# Mutating a nanobody against a TusA-related sulfurtransferase

The target was a TusA-related sulfurtransferase from Gammaproteobacteria. Its site covered several strands and the adjoining loops and helices, mixing hydrophobic side chains with many acidic ones.

Target sequence: MQHTPTETEITELLDASGLSCPLPLLKAKQALSQMAPGEVLKVIATDAGSVRDFRVYVDNSDHEMVDSFTEGECYIHIIRRGKVMQKGSKSLNA

Starting nanobody: QVQLVESGGGLVQVGGSLRLSCVVSGSISSTYVVGWYRQAPGKRREMVADITSNDITLYAGSVKGRFTISRDNAKKTSYLQMNNVKPEDTGVYYCRLGQFRLYWGQGTQVTVSS

Folding the sequences together gives this model.
């Protein structure tokens, strides 16, 4: 098989449908902090503002935007957790 | 612990219909996404349909207009109605539940024959 990422490589899923900005991003940040580097989060959002929120956040982070697209009334964000080394767990506990 | 049991798979003729069921049991939250994914031999597992806790549906382009996903929260059951099936719909169909972590069923075989 080719090396193209797919939805079957998703590790975690966040249903942020029905939530208004900035809640989709805030919940996604919490989810990503609980994930290991390299794991992939799919976020299902319905607020169009999430597109810019996630793009800005991911672009300023170690995370990777694997894909971002619209399907029906949903905005889908697929994010690979970056290498937030020793600080992930310690930051949450501090 | 969450368990997913698929049923309803089998042999179906091209142009025919089949209805898959997925019963969810165990400790689940009030909010979850349930969906159907399929894998043909030699291919990657692909999304077929998802339905959110707000009943928002998502479909792969290859099945839109032919397949319908639904859920009955009282029965903790998801359904995939497959209409006008094609040979390319052949594969193992997996139920998937997402409430942060993902849970998968063991799959049910669908074979479309002419």
């Amino acid at each position: 098989m080719q090396h193209t990422p797919t939805e079957t490589e998703i590790t975690e899923l966040l249903d942020a449908s029905g939530l208004s900005c900035p809640l989709p991003l805030l919940k996604a940040k919490q989810a990503l902090s609980q994930m290991a580097p390299g794991e992939v989060l799919k976020v299902i959002a319905t607020d169009a503002g999430s597109v810019r929120d996630f793009r800005v956040y991911v672009d300023n982070s170690d995370h990777e935007m694997v894909d971002s697209f619209t399907e029906g009334e949903c905005y889908i964000h697929i994010i690979r957790r970056g290498k937030v080394m020793q600080k992930g767990s310690k930051s949450l506990n501090a | 612990q969450v368990q997913l049991v698929e049923s309803g798979g089998g042999l179906v003729q091209v142009g025919g219909s089949l209805r898959l069921s997925c019963v969810v049991s165990g400790s689940i939250s009030s909010t979850y996404v349930v969906g159907w994914y399929r894998q043909a031999p030699g291919k990657r597992r692909e999304m077929v349909a998802d339905i959110t806790s707000n009943d928002i549906t998502l479909y792969a382009g290859s099945v839109k207009g032919r397949f319908t996903i639904s859920r009955d929260n009282a029965k903790k059951t998801s359904y995939l109605q497959m209409n006008n099936v094609k040979p390319e719909d052949t594969g193992v169909y997996y139920c998937r539940l997402g409430q942060f972590r993902l849970y998968w069923g063991q799959g049910t075989q669908v074979t479309v024959s002419s």

All structures and binding effects here were computed rather than measured, and they may be mistaken. Each mutant was built from the best design so far, the incumbent, and compared with it.

## Val33Trp

Val33 in the binder's CDR1 rested against target Leu13, Asp15 and Ile44. Tryptophan was predicted to diminish binding sharply and was dropped. The mutant could not be placed reliably on the target, possibly because an indole was too large for the space valine filled.

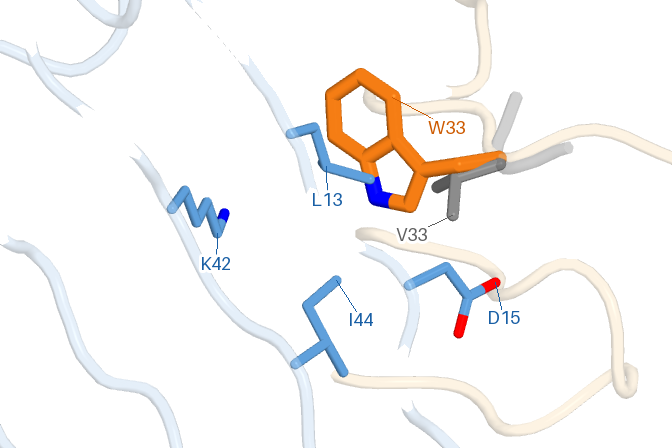
Val33Trp with target Leu13, Asp15, Lys42 and Ile44, showing the old side chain in gray, the new one in orange and target residues in blue. Throughout, dashed lines are the polar contacts of just the one model drawn; the description keeps to bonds found in a majority of the models.

## Ser53Asn and Leu58Gln

In CDR2, Ser53 hydrogen-bonded to target Asp15 through both backbone and side chain, while Leu58 lay against target Ile44, Glu71 and Cys74. The double mutant scored far below the incumbent and was discarded. No dependable complex emerged. A polar amide may have suited leucine's largely hydrophobic patch poorly, but neither mutation was tested alone.

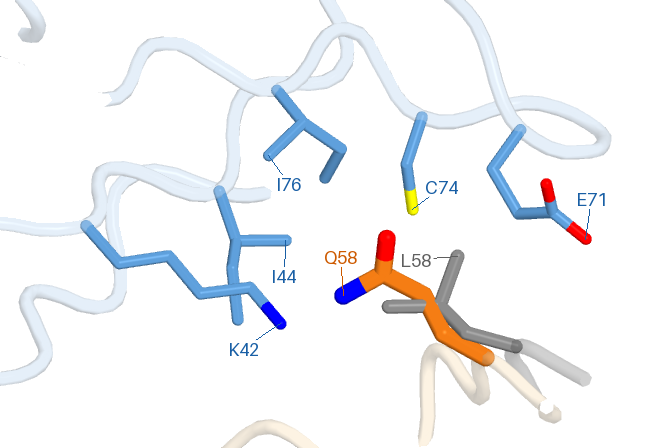
Leu58Gln with target Lys42, Ile44, Glu71, Cys74 and Ile76.

## Tyr59Ser

Tyr59 in CDR2 only grazed target Glu71. Serine scored about level with the incumbent and was not adopted. It also just brushed Glu71, suggesting that the ring contributed little. Elsewhere, binder Thr52 shifted from target Ile44 to Ser17, and binder Asp50 lost its salt bridge to target Lys42.

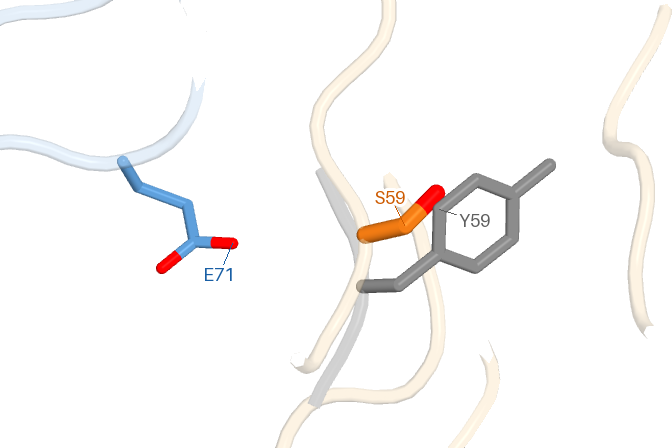
Tyr59Ser beside target Glu71.

## Ser53His

Histidine replaced CDR2 Ser53, the hydrogen-bond partner of target Asp15. Predicted binding was essentially unchanged, and serine stayed. His53 kept the backbone and side-chain bonds and also leaned on Asp15, so a larger residue seemed acceptable if it could still supply them.

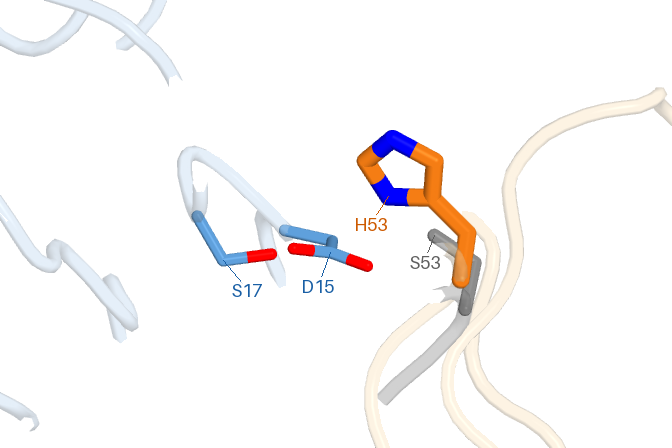
Ser53His with target Asp15 and Ser17.

## Ile56His and Tyr59Ser

In CDR2, Ile56 sat against target Glu73 and Cys74, and Tyr59 skimmed target Glu71. The pair was predicted to boost binding, and both mutations entered the incumbent. His56 touched target Thr46 and hydrogen-bonded to Glu73, while binder Thr52 gained a bond to target Ser17. Since Tyr59Ser alone had been neutral, the likelier source was histidine giving an acidic neighbor a polar partner, though the mutations may have cooperated.

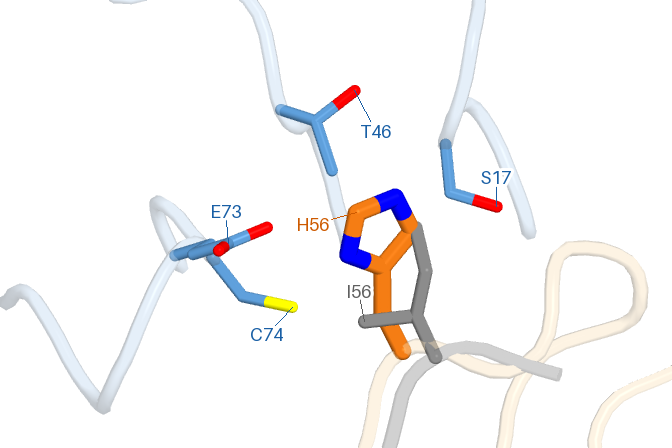
Ile56His with target Ser17, Thr46, Glu73 and Cys74.

## Thr31Ser and Ser53Gly

Thr31 in CDR1 had no lasting target contact, whereas Ser53 in CDR2 bonded to target Asp15. The calculation was indifferent to this pair, which was not kept. Gly53 retained only the backbone bond, and Ser31 came just within reach of Asp15. Binder Asn54 regained a bond to the backbone of target Ser17, perhaps offsetting the missing hydroxyl.

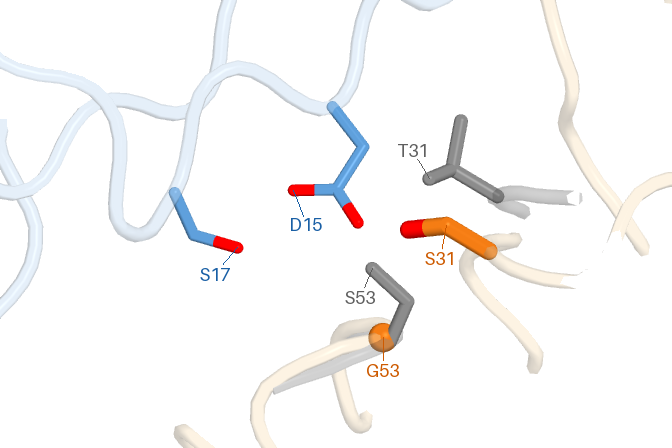
Thr31Ser and Ser53Gly near target Asp15 and Ser17.

## Thr52Gln

Thr52 in CDR2 touched and hydrogen-bonded to target Ser17. Glutamine was strongly disfavored by the calculation, so threonine remained. The mutant's placement was uncertain; a longer side chain may not have fitted where the loop ran close to the target.

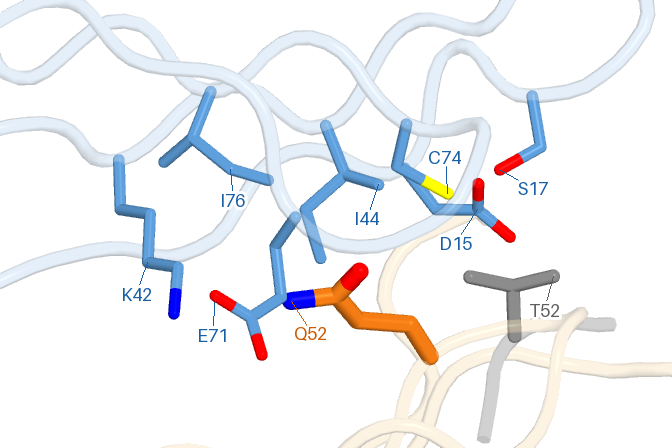
Thr52Gln amid target residues including Asp15, Ser17 and Ile44.

## Phe100Tyr

Phe100 in CDR3 contacted target Glu12, Ala31 and Met35, and its backbone hydrogen-bonded to that of target Leu13. The tyrosine mutant scored above the incumbent and replaced it. Tyr100 preserved the backbone bond and now lay against target Leu14 and Ala31. Binder Gln99 and Ser59 gained hydrogen bonds to target Asp15 and Glu71, respectively, while binder Arg101 lost its bond to target Glu12. The added hydroxyl may have reseated the ring and its loop.

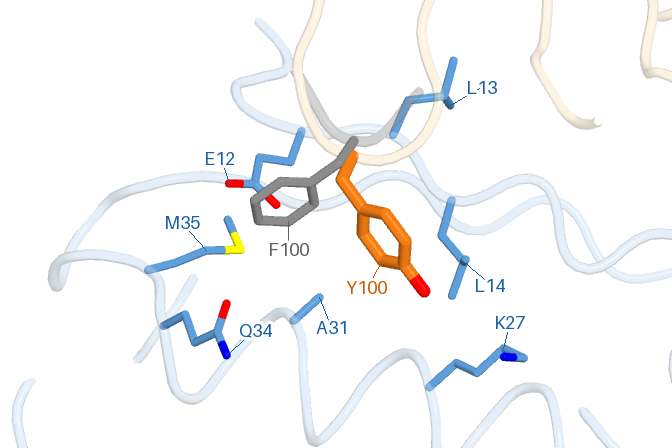
Phe100Tyr with target residues including Glu12, Leu13, Leu14, Ala31 and Met35.

## Tyr32Lys and Leu102Met

Tyr32 in CDR1 made only glancing contact with target Asp15, while Leu102 in CDR3 lay along target Ile10 through Leu13. Together the mutations were predicted to diminish binding greatly, and neither was retained. Lys32 found no stable partner, Met102 lost target Thr11, and binder Val33 lost target Leu13 and Ile44. Looser hydrophobic packing was a plausible cause, although it could not be assigned to either mutation.

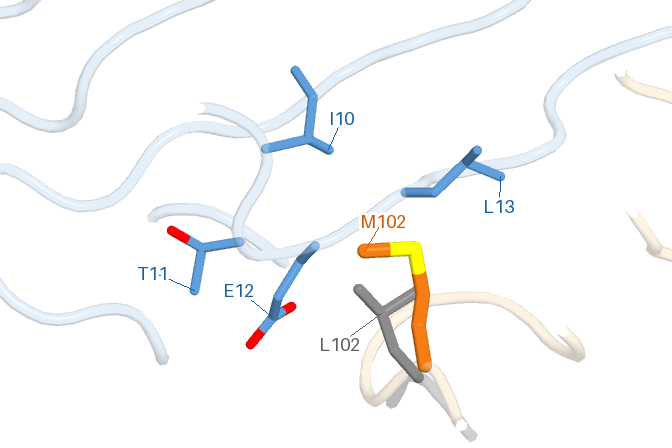
Leu102Met with target Ile10, Thr11, Glu12 and Leu13.

## Val33Lys and Thr52Asn

CDR1 Val33 contacted target Leu13, Asp15 and Ile44, and CDR2 Thr52 now touched target Asp15, Ser17 and Ile44. This mutant scored far below the incumbent and was set aside. It gave no trustworthy binding geometry. Burying a charge beside hydrophobic residues could have been costly, as could replacing the compact threonine.

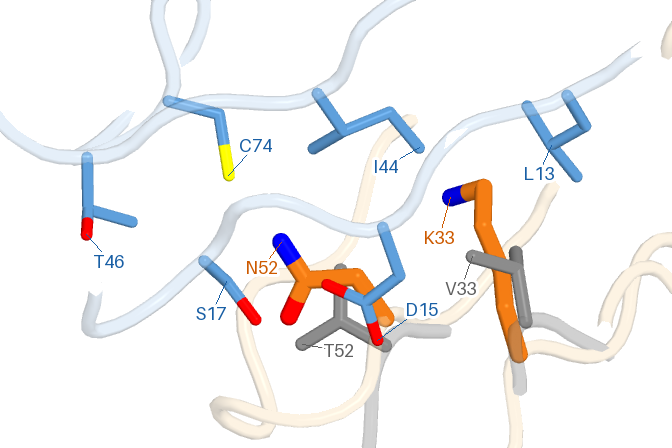
Val33Lys and Thr52Asn laid onto the incumbent's pose, with target residues including Leu13, Asp15, Ser17 and Ile44.

## Tyr100Ser

The ring of CDR3 Tyr100 covered target Leu14 and Ala31. Serine was disfavored by the calculation and not carried forward. Ser100 kept the backbone bond to target Leu13 and added a hydrogen bond to Glu12, but the packing disappeared, along with the bonds from binder Gln99 and Ser59. The new polar contact apparently could not make up for those losses.

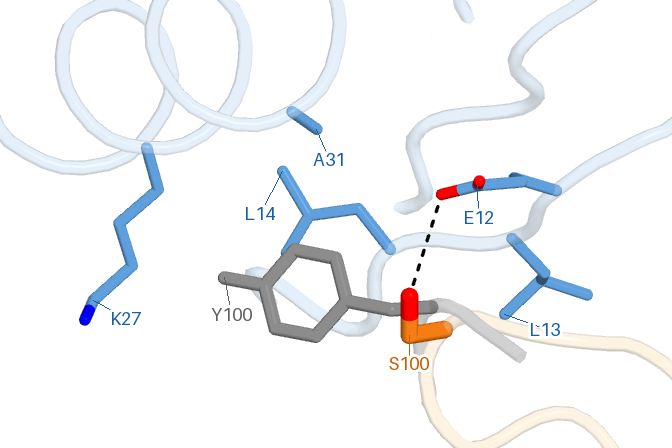
Tyr100Ser with target Glu12, Leu13, Leu14, Lys27 and Ala31.

## Tyr100Met

Methionine replaced the same tyrosine over target Leu14 and Ala31. It scored on a par with the incumbent, which kept Tyr100. Met100 reached target Glu12, Leu14 and Ala31 and held the backbone bond. Reaching Leu14, as tyrosine and methionine did but phenylalanine and serine did not, seemed more important than aromaticity.

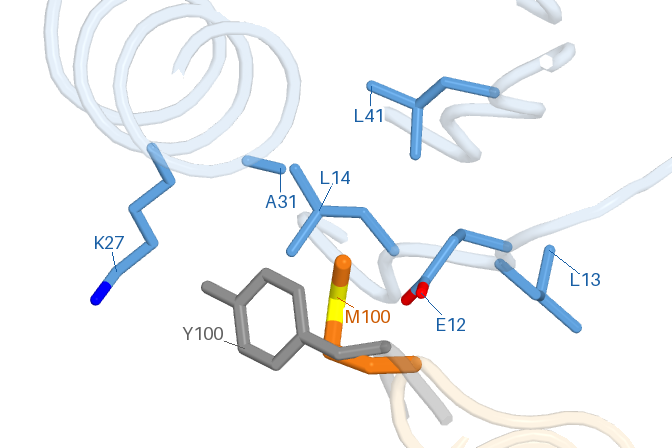
Tyr100Met with target residues including Glu12, Leu13, Leu14 and Ala31.

## Ser53Asp and Leu58Ala

In CDR2, Ser53 bonded to target Asp15, and Leu58 nestled among target Ile44, Glu71, Cys74 and Ile76. The pair was predicted to diminish binding severely and was rejected. No well-defined complex was obtained. Aspartate could have repelled Asp15 and alanine could have left a cavity, but their effects were not separable.

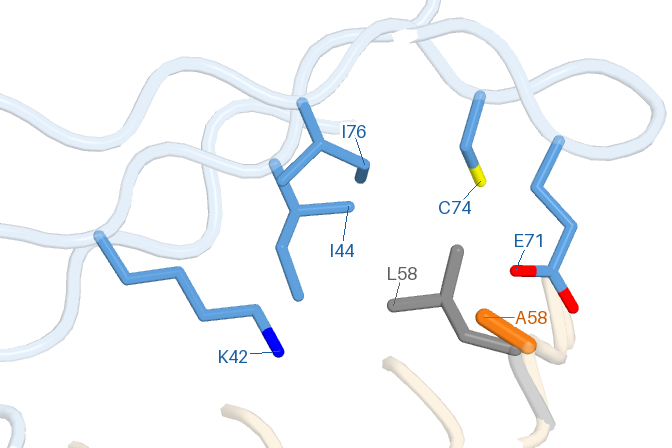
Leu58Ala laid onto the incumbent's pose, with target Lys42, Ile44, Glu71, Cys74 and Ile76.

## Ser53Gly

This time the CDR2 hydroxyl that bonded to target Asp15 was removed without a companion mutation. The mutant scored below the incumbent, and serine stayed. Gly53 made only the backbone bond, and binder Thr31 and Leu102 lost contact with target Asp15 and Leu13, respectively. The side-chain bond probably helped here; in the earlier neutral pair, Thr31Ser or the different background may have masked its loss.

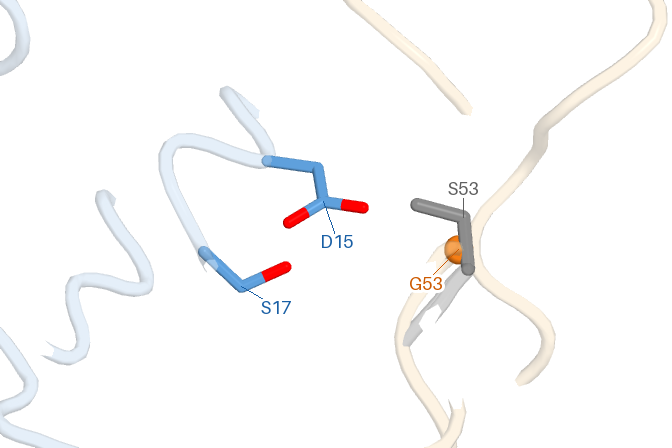
Ser53Gly beside target Asp15 and Ser17.

## Asp50Leu

Asp50 in CDR2 formed a salt bridge with target Lys42. Leucine was heavily disfavored by the calculation and discarded. The mutant had no reliable orientation on the target. Losing the bridge was probably not the whole cause, since it had also vanished in the neutral Tyr59Ser and Tyr100Met mutants. A hydrophobic group beside the lysine may have added a penalty.

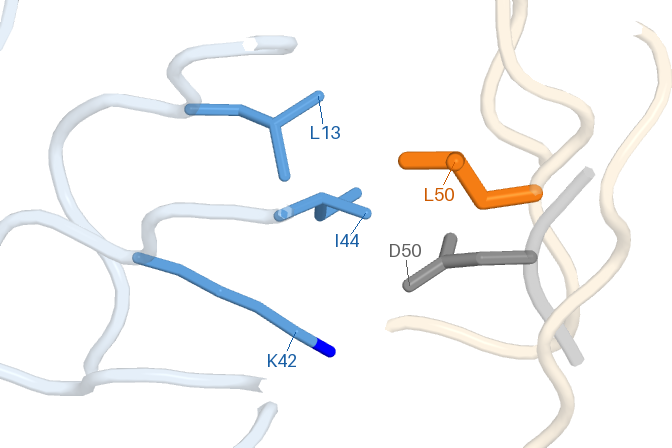
Asp50Leu with target Leu13, Lys42 and Ile44.

## Asn54Thr

Asn54 in CDR2 hydrogen-bonded to target Ser17. Threonine was predicted to boost binding and joined the incumbent. Thr54 maintained the bond and also pressed against Ser17, although binder Thr31 lost contact with target Asp15. The branched side chain likely offered a closer fit while remaining polar.

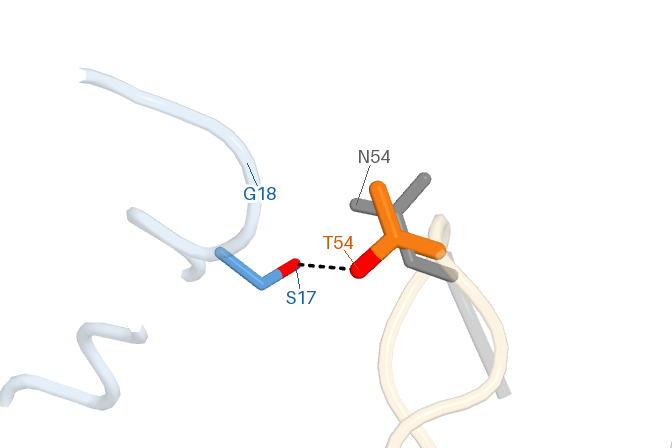
Asn54Thr with target Ser17 and Gly18.

## Ser53Lys

CDR2 Ser53 still held target Asp15 through backbone and side chain. Lysine scored far below the incumbent and was not adopted. Lys53 kept the backbone bond and lay against Asp15, but formed no salt bridge or side-chain hydrogen bond. Binder Val33, Thr52 and Leu102 also lost contacts, suggesting that the long side chain disturbed the wider interface.

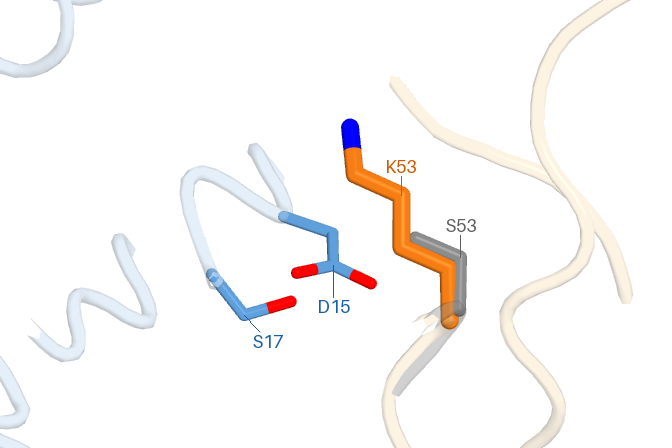
Ser53Lys with target Asp15 and Ser17.

## The resulting design and the target's preferences

The best design carried Asn54Thr, Ile56His, Tyr59Ser and Phe100Tyr. It scored far above the starting nanobody, and its interface was predicted with confidence.

Final sequence: QVQLVESGGGLVQVGGSLRLSCVVSGSISSTYVVGWYRQAPGKRREMVADITSTDHTLSAGSVKGRFTISRDNAKKTSYLQMNNVKPEDTGVYYCRLGQYRLYWGQGTQVTVSS

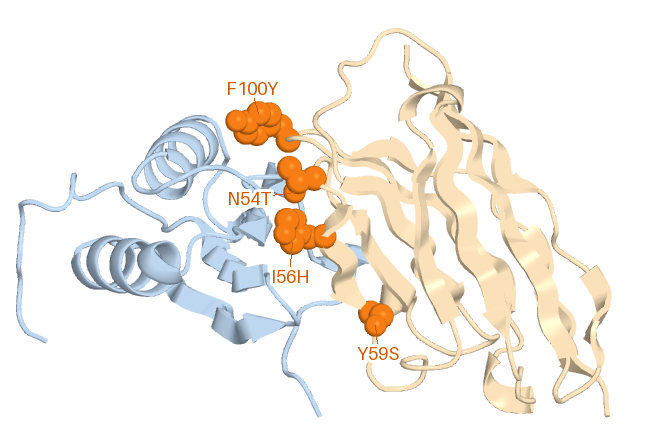
The final complex, with the target in pale blue, the binder in pale orange and side chains that differ from the start as orange spheres.

The predictions favored well-fitted packing on the target's strands: a small hydrophobic residue at binder position 33 against target Leu13 and Ile44, and tyrosine or methionine at binder position 100, reaching target Leu14 and Ala31 while pairing with the Leu13 backbone. Binder Leu58 and Leu102 also appeared worth keeping, though they were changed only in double mutants.

Around that core, the calculation preferred matched polar groups. The binder's Asp50 faced target Lys42, and its His56 bonded to target Glu73. Threonines at binder positions 52 and 54 met target Ser17, and serine or histidine at binder position 53 bonded to target Asp15.

The predictions argued against bulk at binder position 33, a longer side chain at 52, leucine at 50 and a small polar residue at 100. They also disfavored lysine at 53, where an opposite charge did not substitute for a well-placed hydrogen bond.